A nanobody against Vibrio ribosome recycling factor

The most distinctive residue of this site was a glutamine at the end of a target helix, whose backbone was hydrogen-bonded to CDR2 of the starting nanobody. The target was ribosome recycling factor from Vibrio. All the structures here were computed, as was every verdict on whether a mutation helped or hurt binding; nothing was measured.

The target sequence was: MTETTLTIPLPSLIHRIGGMQTKALKMVATQHQCELKRVRRSRNWQLQGEALHIEQFYRQCQQQSPDTLKFVINKIAPVLAQNQTLLEPLADKLQRLLREQPNLTLSELMAQTQCTVQQARQARFAVEE

The starting nanobody was: QVQLQESGGGLVQAGGSLRLSCAASGNSLDEYATGWYRQAPGKEREFVAGINVFGSTNYADSVKGRFTISRDNAKNTVYLQMNSLKPEDTAVYYCAVSRNMLTKGRLSYDYWGQGTQVTVSS

Predicted complex (target, then binder):
Amino acid sequence: MTETTLTIPLPSLIHRIGGMQTKALKMVATQHQCELKRVRRSRNWQLQGEALHIEQFYRQCQQQSPDTLKFVINKIAPVLAQNQTLLEPLADKLQRLLREQPNLTLSELMAQTQCTVQQARQARFAVEE
Amino acid sequence: QVQLQESGGGLVQAGGSLRLSCAASGNSLDEYATGWYRQAPGKEREFVAGINVFGSTNYADSVKGRFTISRDNAKNTVYLQMNSLKPEDTAVYYCAVSRNMLTKGRLSYDYWGQGTQVTVSS
């Protein structure tokens, strides 16, 4: 379940935002089920997490401290822009998969996405109408 | 789990100043957004001031320029400095803490203090 995981490099993070802000940012990342950690033997940091969790973390940074966290925000934004399909709501994803693969069975759709049978049926109904 | 204790309220003449304190025990306040709220008799509780986990502050329009919120992590305490007090500032003042994250969309606070009375005489 890591195929939707994004990694955002944050070079020299402490020099950019300070140690206190880095500590707060790490705590907030964990609350969004993301991981902010220092790359071993370097001044560089990495943010890792599922795309949707990264987007939620990004929104909190923008809302709560846009000036102080500008460096972090500017590093996350292009990664989210390049990975828009990973932010797709489940219903839209299911419909897109059925349109792209007309022979896909509902069982195969459920195995790929881990949706419920009702979600799969709703998506097939929506595509056929 | 956090326990909050307000102090510093009292009676003051209009134009005067008070400093409210919100001391926390249990967990560190640097893990929470902290806010001050107030409730006058017969009125709804209203937001006064807040400080988030990154240290950014926010104020109600009615108190901007007069009130200042701050946090002392070493003392695990949040303060509200209230200057140029007016009779309409009379209320019970509460501190509250929240882990409210944008993805949850919740506006509720996790823990509230007991409140401290502020009375501003004309």

Numbering is sequential along each chain and follows no antibody scheme. That glutamine, Gln64, lay on a mostly helical surface formed by target residues 20 to 31 and 56 to 69. Binder Asn52 and Ser56 bonded to its backbone, with Val53 and Phe54 packed nearby. In CDR1, Asp30 formed a salt bridge with target Lys23 and Glu31 rested on target Met27, while Leu102 and Thr103 of CDR3 met target Gln60 and Gln56, respectively.

The first round tried Ser98Gly in CDR3, which, per the model, probably boosted affinity for the target. Neither residue held a steady contact, but binder Val53 now reached target Ala24, and binder Asn100 gained hydrogen bonds to target Gln64 and, through its backbone, Gln60. Glycine may have let the loop settle differently against the helices. This variant became the working design.

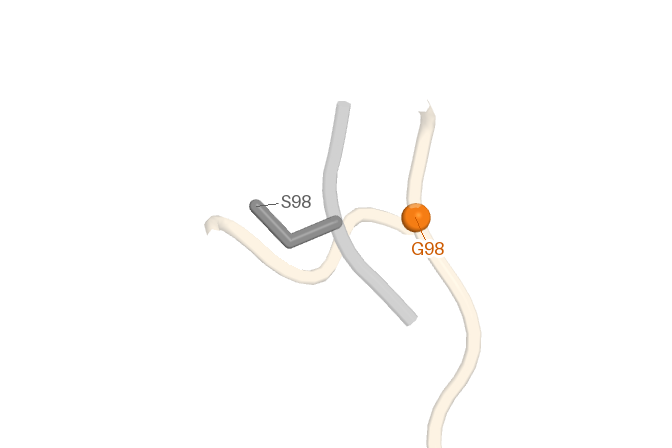
Ser98Gly is shown with the old side chain gray and the new residue orange; target residues, blue in the close-ups, are too distant to appear here. Throughout, dashed lines are the polar contacts of just the one model drawn; the discussion ignores those that don't recur across predictions.

Gly105Gln was predicted to render the binder far less potent at binding than the working design. The glycine backbone had been hydrogen-bonded to target Gln63, and with glutamine the nanobody could not be placed reliably. The bond may have depended on a close approach or a backbone shape that glycine permits.

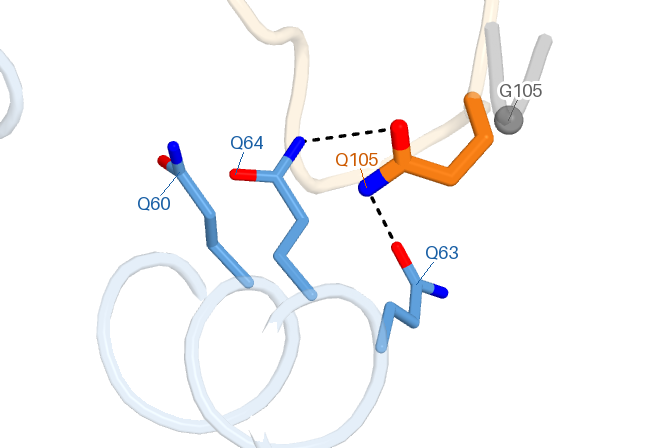
Gly105Gln is shown with target Gln60, Gln63 and Gln64.

In the Phe54Gln variant, the modelled interaction was greatly weakened. This CDR2 phenylalanine had bridged both halves of the site, lying against target Ala24, Leu25 and Val28 on one side and Gln64, Ser65 and Leu69 on the other, with its backbone bonded to Gln21. Glutamine gave no convincing complex, presumably because a flexible amide was a poor substitute for a ring in that largely hydrophobic pocket.

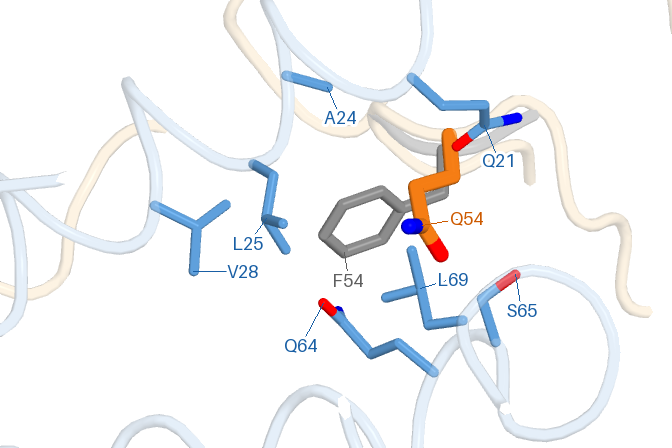
Phe54Gln is laid onto the earlier design's pose, among target Gln21, Ala24, Leu25, Val28, Gln64, Ser65 and Leu69.

Met101Tyr, when placed in the working design, shifted predicted binding unfavorably. The CDR3 methionine had leaned on target Gln31, whereas tyrosine only grazed Gln60, and the bond from binder Gly105 to target Gln63 disappeared. The stiff ring may have displaced the neighboring part of the loop.

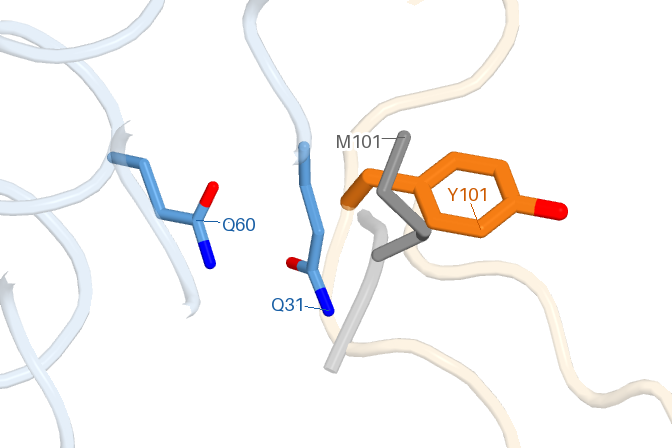
Met101Tyr is shown with target Gln31 and Gln60.

According to the model, Gly105Ala probably lowered affinity. The penalty was milder than with glutamine, but a complex with a backbone bond to target Gln63 again gave way to an uncertain one. Apparently even a methyl group was unwelcome here.

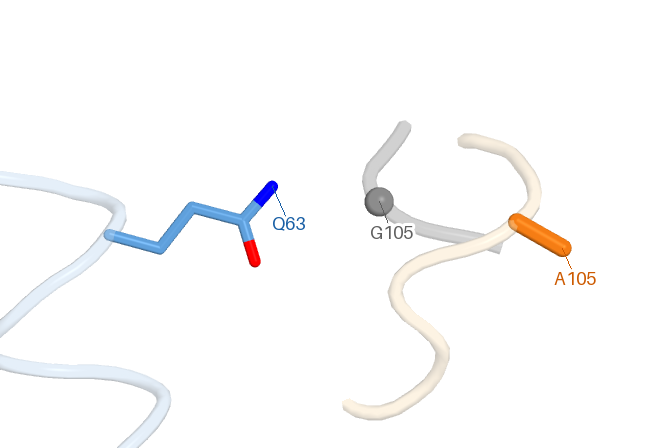
Gly105Ala is laid onto the earlier design's pose beside target Gln63.

Asn100Leu was expected to make the nanobody a much weaker binder. The asparagine had supplied the hydrogen bonds to target Gln60 and Gln64 gained in the first round, and the variant had no dependable binding geometry. Leucine is similar in size but has no amide, which suggested that polarity mattered at this CDR3 position.

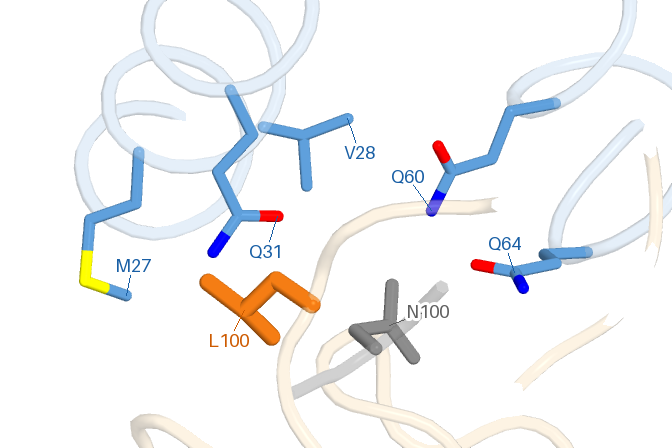
Asn100Leu is shown with target Met27, Val28, Gln31, Gln60 and Gln64.

With Met101Arg, the computed interaction was strengthened, and the mutation joined Ser98Gly in the working design. Arginine only brushed target Gln31, where methionine had packed against it, so the contacts did not explain the gain. A flexible, charged side chain may simply have suited a partly exposed position.

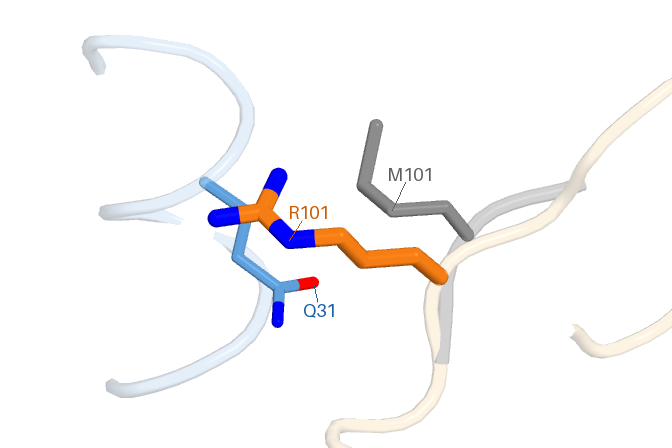
Met101Arg is shown with target Gln31.

Introducing Arg99Ile moved predicted binding in an unfavorable direction. The backbone of this CDR3 arginine had been hydrogen-bonded to target Gln31, and isoleucine kept only a glancing contact. A side chain branched so near the main chain restricts its conformation, which may have cost the bond.

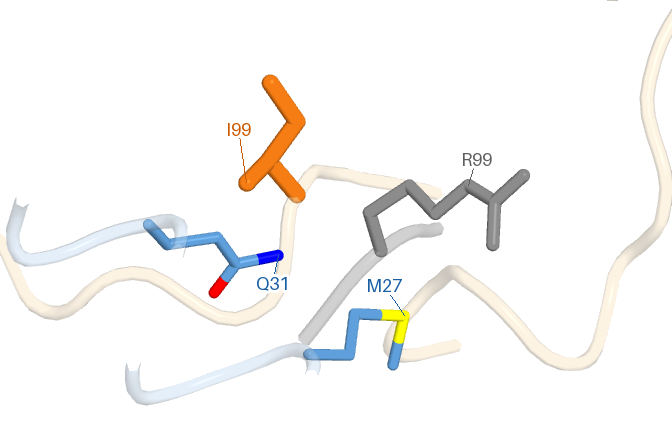
Arg99Ile is shown with target Met27 and Gln31.

Per the model, Glu31Leu in CDR1 probably raised affinity by a large margin. In the working design the glutamate had rested on target Lys23; leucine kept that contact and extended across Ala24 and Met27. The salt bridge from binder Asp30 to target Lys23 was lost, but covering this nonpolar helix face with a hydrophobic side chain seemed to be worth more. The mutation was carried forward.

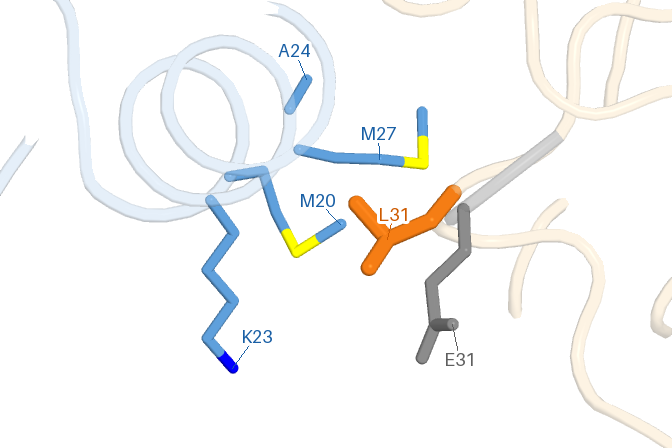
Glu31Leu is shown with target Met20, Lys23, Ala24 and Met27.

Phe54Tyr was predicted to leave the binder far less potent than the new working design. Phenylalanine had still occupied the pocket around target Leu25, Val28 and Leu69, and one added hydroxyl left the nanobody without a credible placement. Taken with the glutamine result, this suggested a snug pocket with little tolerance for polar groups.

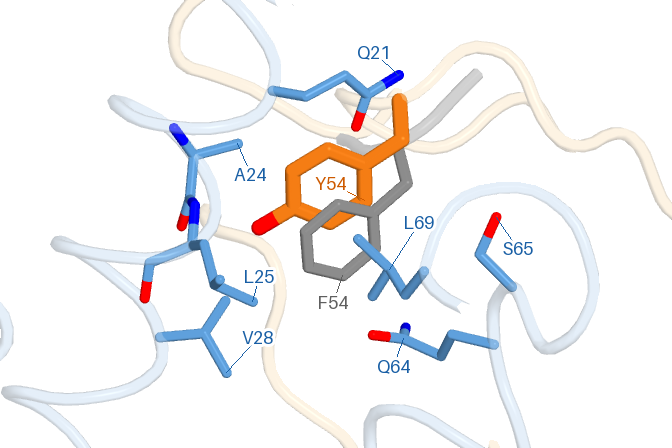
Phe54Tyr is laid onto the earlier design's pose, among target Gln21, Ala24, Leu25, Val28, Gln64, Ser65 and Leu69.

In the Leu102Arg variant, the modelled interaction was much weaker. Leucine had lain against target Gln60, while arginine found no lasting partner. The methylenes of a glutamine offer a nonpolar surface, and the compact leucine probably used it better than a long, charged side chain could.

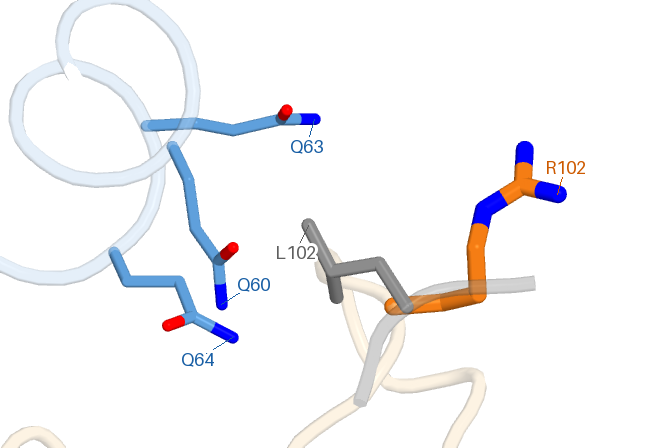
Leu102Arg is shown with target Gln60, Gln63 and Gln64.

Gly105Pro, put into the working design, shifted predicted binding sharply for the worse. No trustworthy complex replaced the one in which glycine bonded to target Gln63. Proline constrains the backbone and removes its amide hydrogen, but since alanine and glutamine had also lost ground, the simplest reading was a need for glycine's small size or freedom.

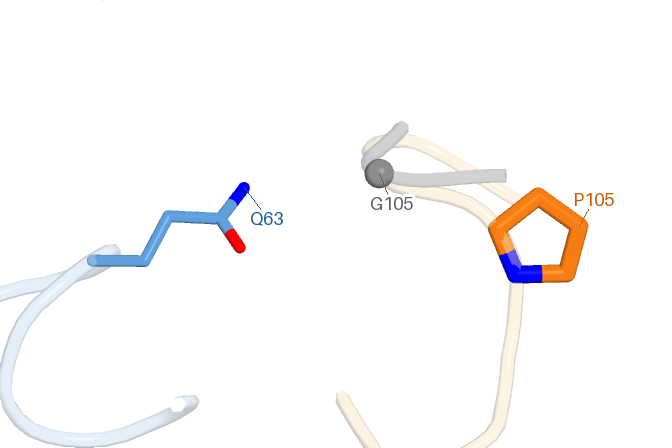
Gly105Pro is laid onto the earlier design's pose beside target Gln63.

The model indicated that Leu107Glu in CDR3 probably lowered affinity a great deal. Leucine had hardly reached target Gln64, and glutamate actually formed a hydrogen bond to it, so the contacts did not account for the loss. Partly stripping water from a carboxylate may have cost more than the bond returned.

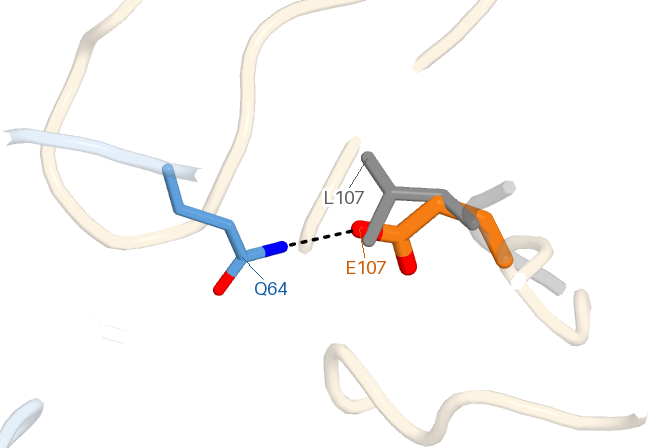
Leu107Glu is shown with target Gln64.

Asn100Pro was expected to render the binder much less potent at engaging the target. Where asparagine had bonded to target Gln60 and Gln64, proline left the arrangement of the complex unresolved. Like leucine it lacks a side-chain amide, and its ring may also have distorted the loop.

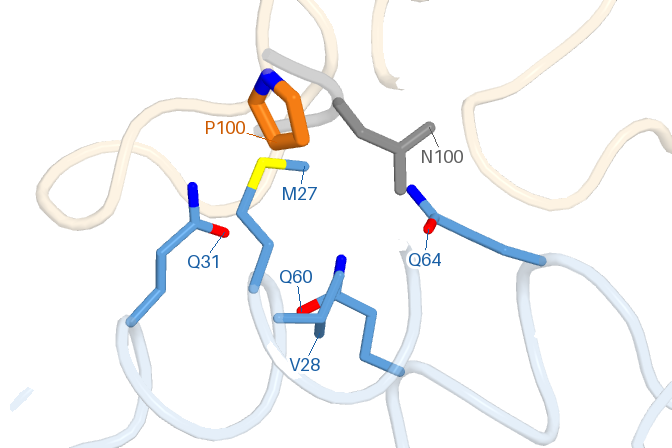
Asn100Pro is shown with target Met27, Val28, Gln31, Gln60 and Gln64.

In the Arg101Tyr variant, the computed interaction was severely weakened. Tyrosine packed against target Gln31, which arginine had only skimmed, so closer contact was no guide to the outcome. Having now lost to both methionine and arginine, tyrosine may have been too bulky or rigid for this position.

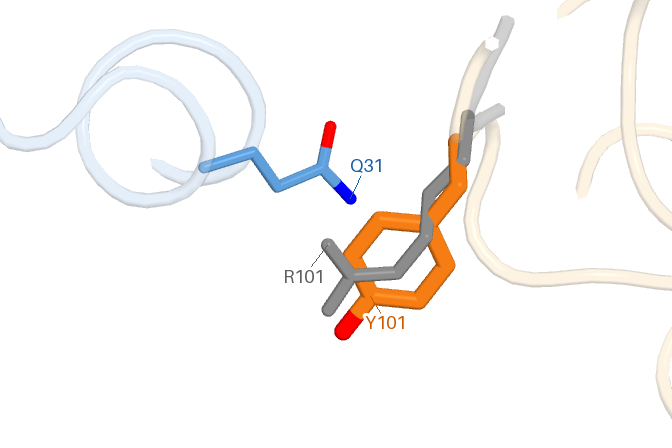
Arg101Tyr is shown with target Gln31.

Asn100Arg, when placed in the working design, caused a large unfavorable shift in predicted binding. The geometry with bonds to target Gln60 and Gln64 gave way to no reliable alternative. Arginine can donate hydrogen bonds, so polarity alone seemed insufficient; the short reach of the asparagine amide probably mattered too.

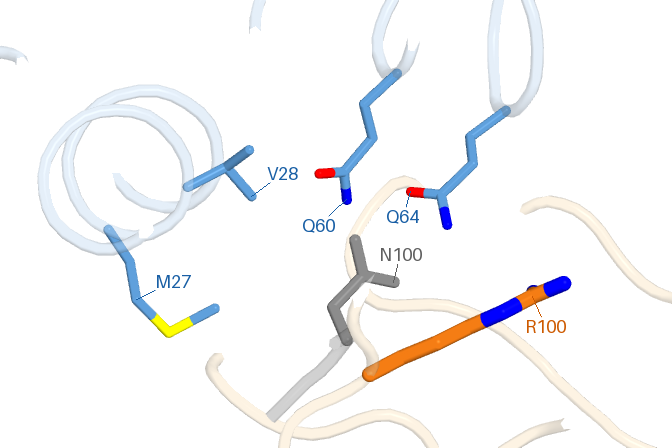
Asn100Arg is shown with target Met27, Val28, Gln60 and Gln64.

The best design overall carried Glu31Leu, Ser98Gly and Met101Arg. It was predicted to bind far better than the starting nanobody, and its interface was modelled with confidence.

Its sequence was: QVQLQESGGGLVQAGGSLRLSCAASGNSLDLYATGWYRQAPGKEREFVAGINVFGSTNYADSVKGRFTISRDNAKNTVYLQMNSLKPEDTAVYYCAVGRNRLTKGRLSYDYWGQGTQVTVSS

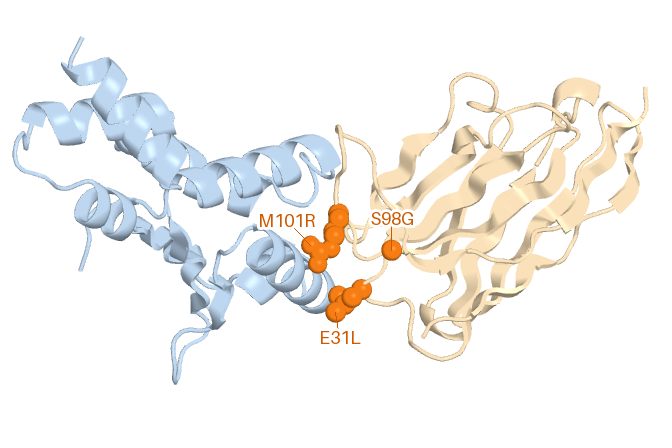
The whole final complex is shown with the target pale blue, the binder pale orange, and Glu31Leu, Ser98Gly and Met101Arg as orange spheres.

The predictions favored a binder that covered the target's nonpolar helix face with hydrophobic side chains: Phe54 in the pocket lined by target Ala24, Leu25, Val28 and Leu69, and Leu31 and Val53 over target Ala24 and Met27. Toward the target's glutamines they favored short polar side chains and backbone hydrogen bonds, with binder Asn100 engaging Gln60 and Gln64, Gly105 engaging Gln63, and Arg99 engaging Gln31. Binder Asn52 and Ser56 also held the backbone of target Gln64, although they, like Val53, were never varied. Elsewhere in CDR3 the preference was for glycine at 98, arginine at 101, and leucine at 102 and 107.

The predictions argued against polar groups at binder position 54, a side chain at 105, replacing the asparagine at 100, isoleucine at 99, tyrosine at 101, arginine at 102 and glutamate at 107. An added contact did not by itself improve predicted binding, and a salt bridge could be given up when broader hydrophobic packing came with the change.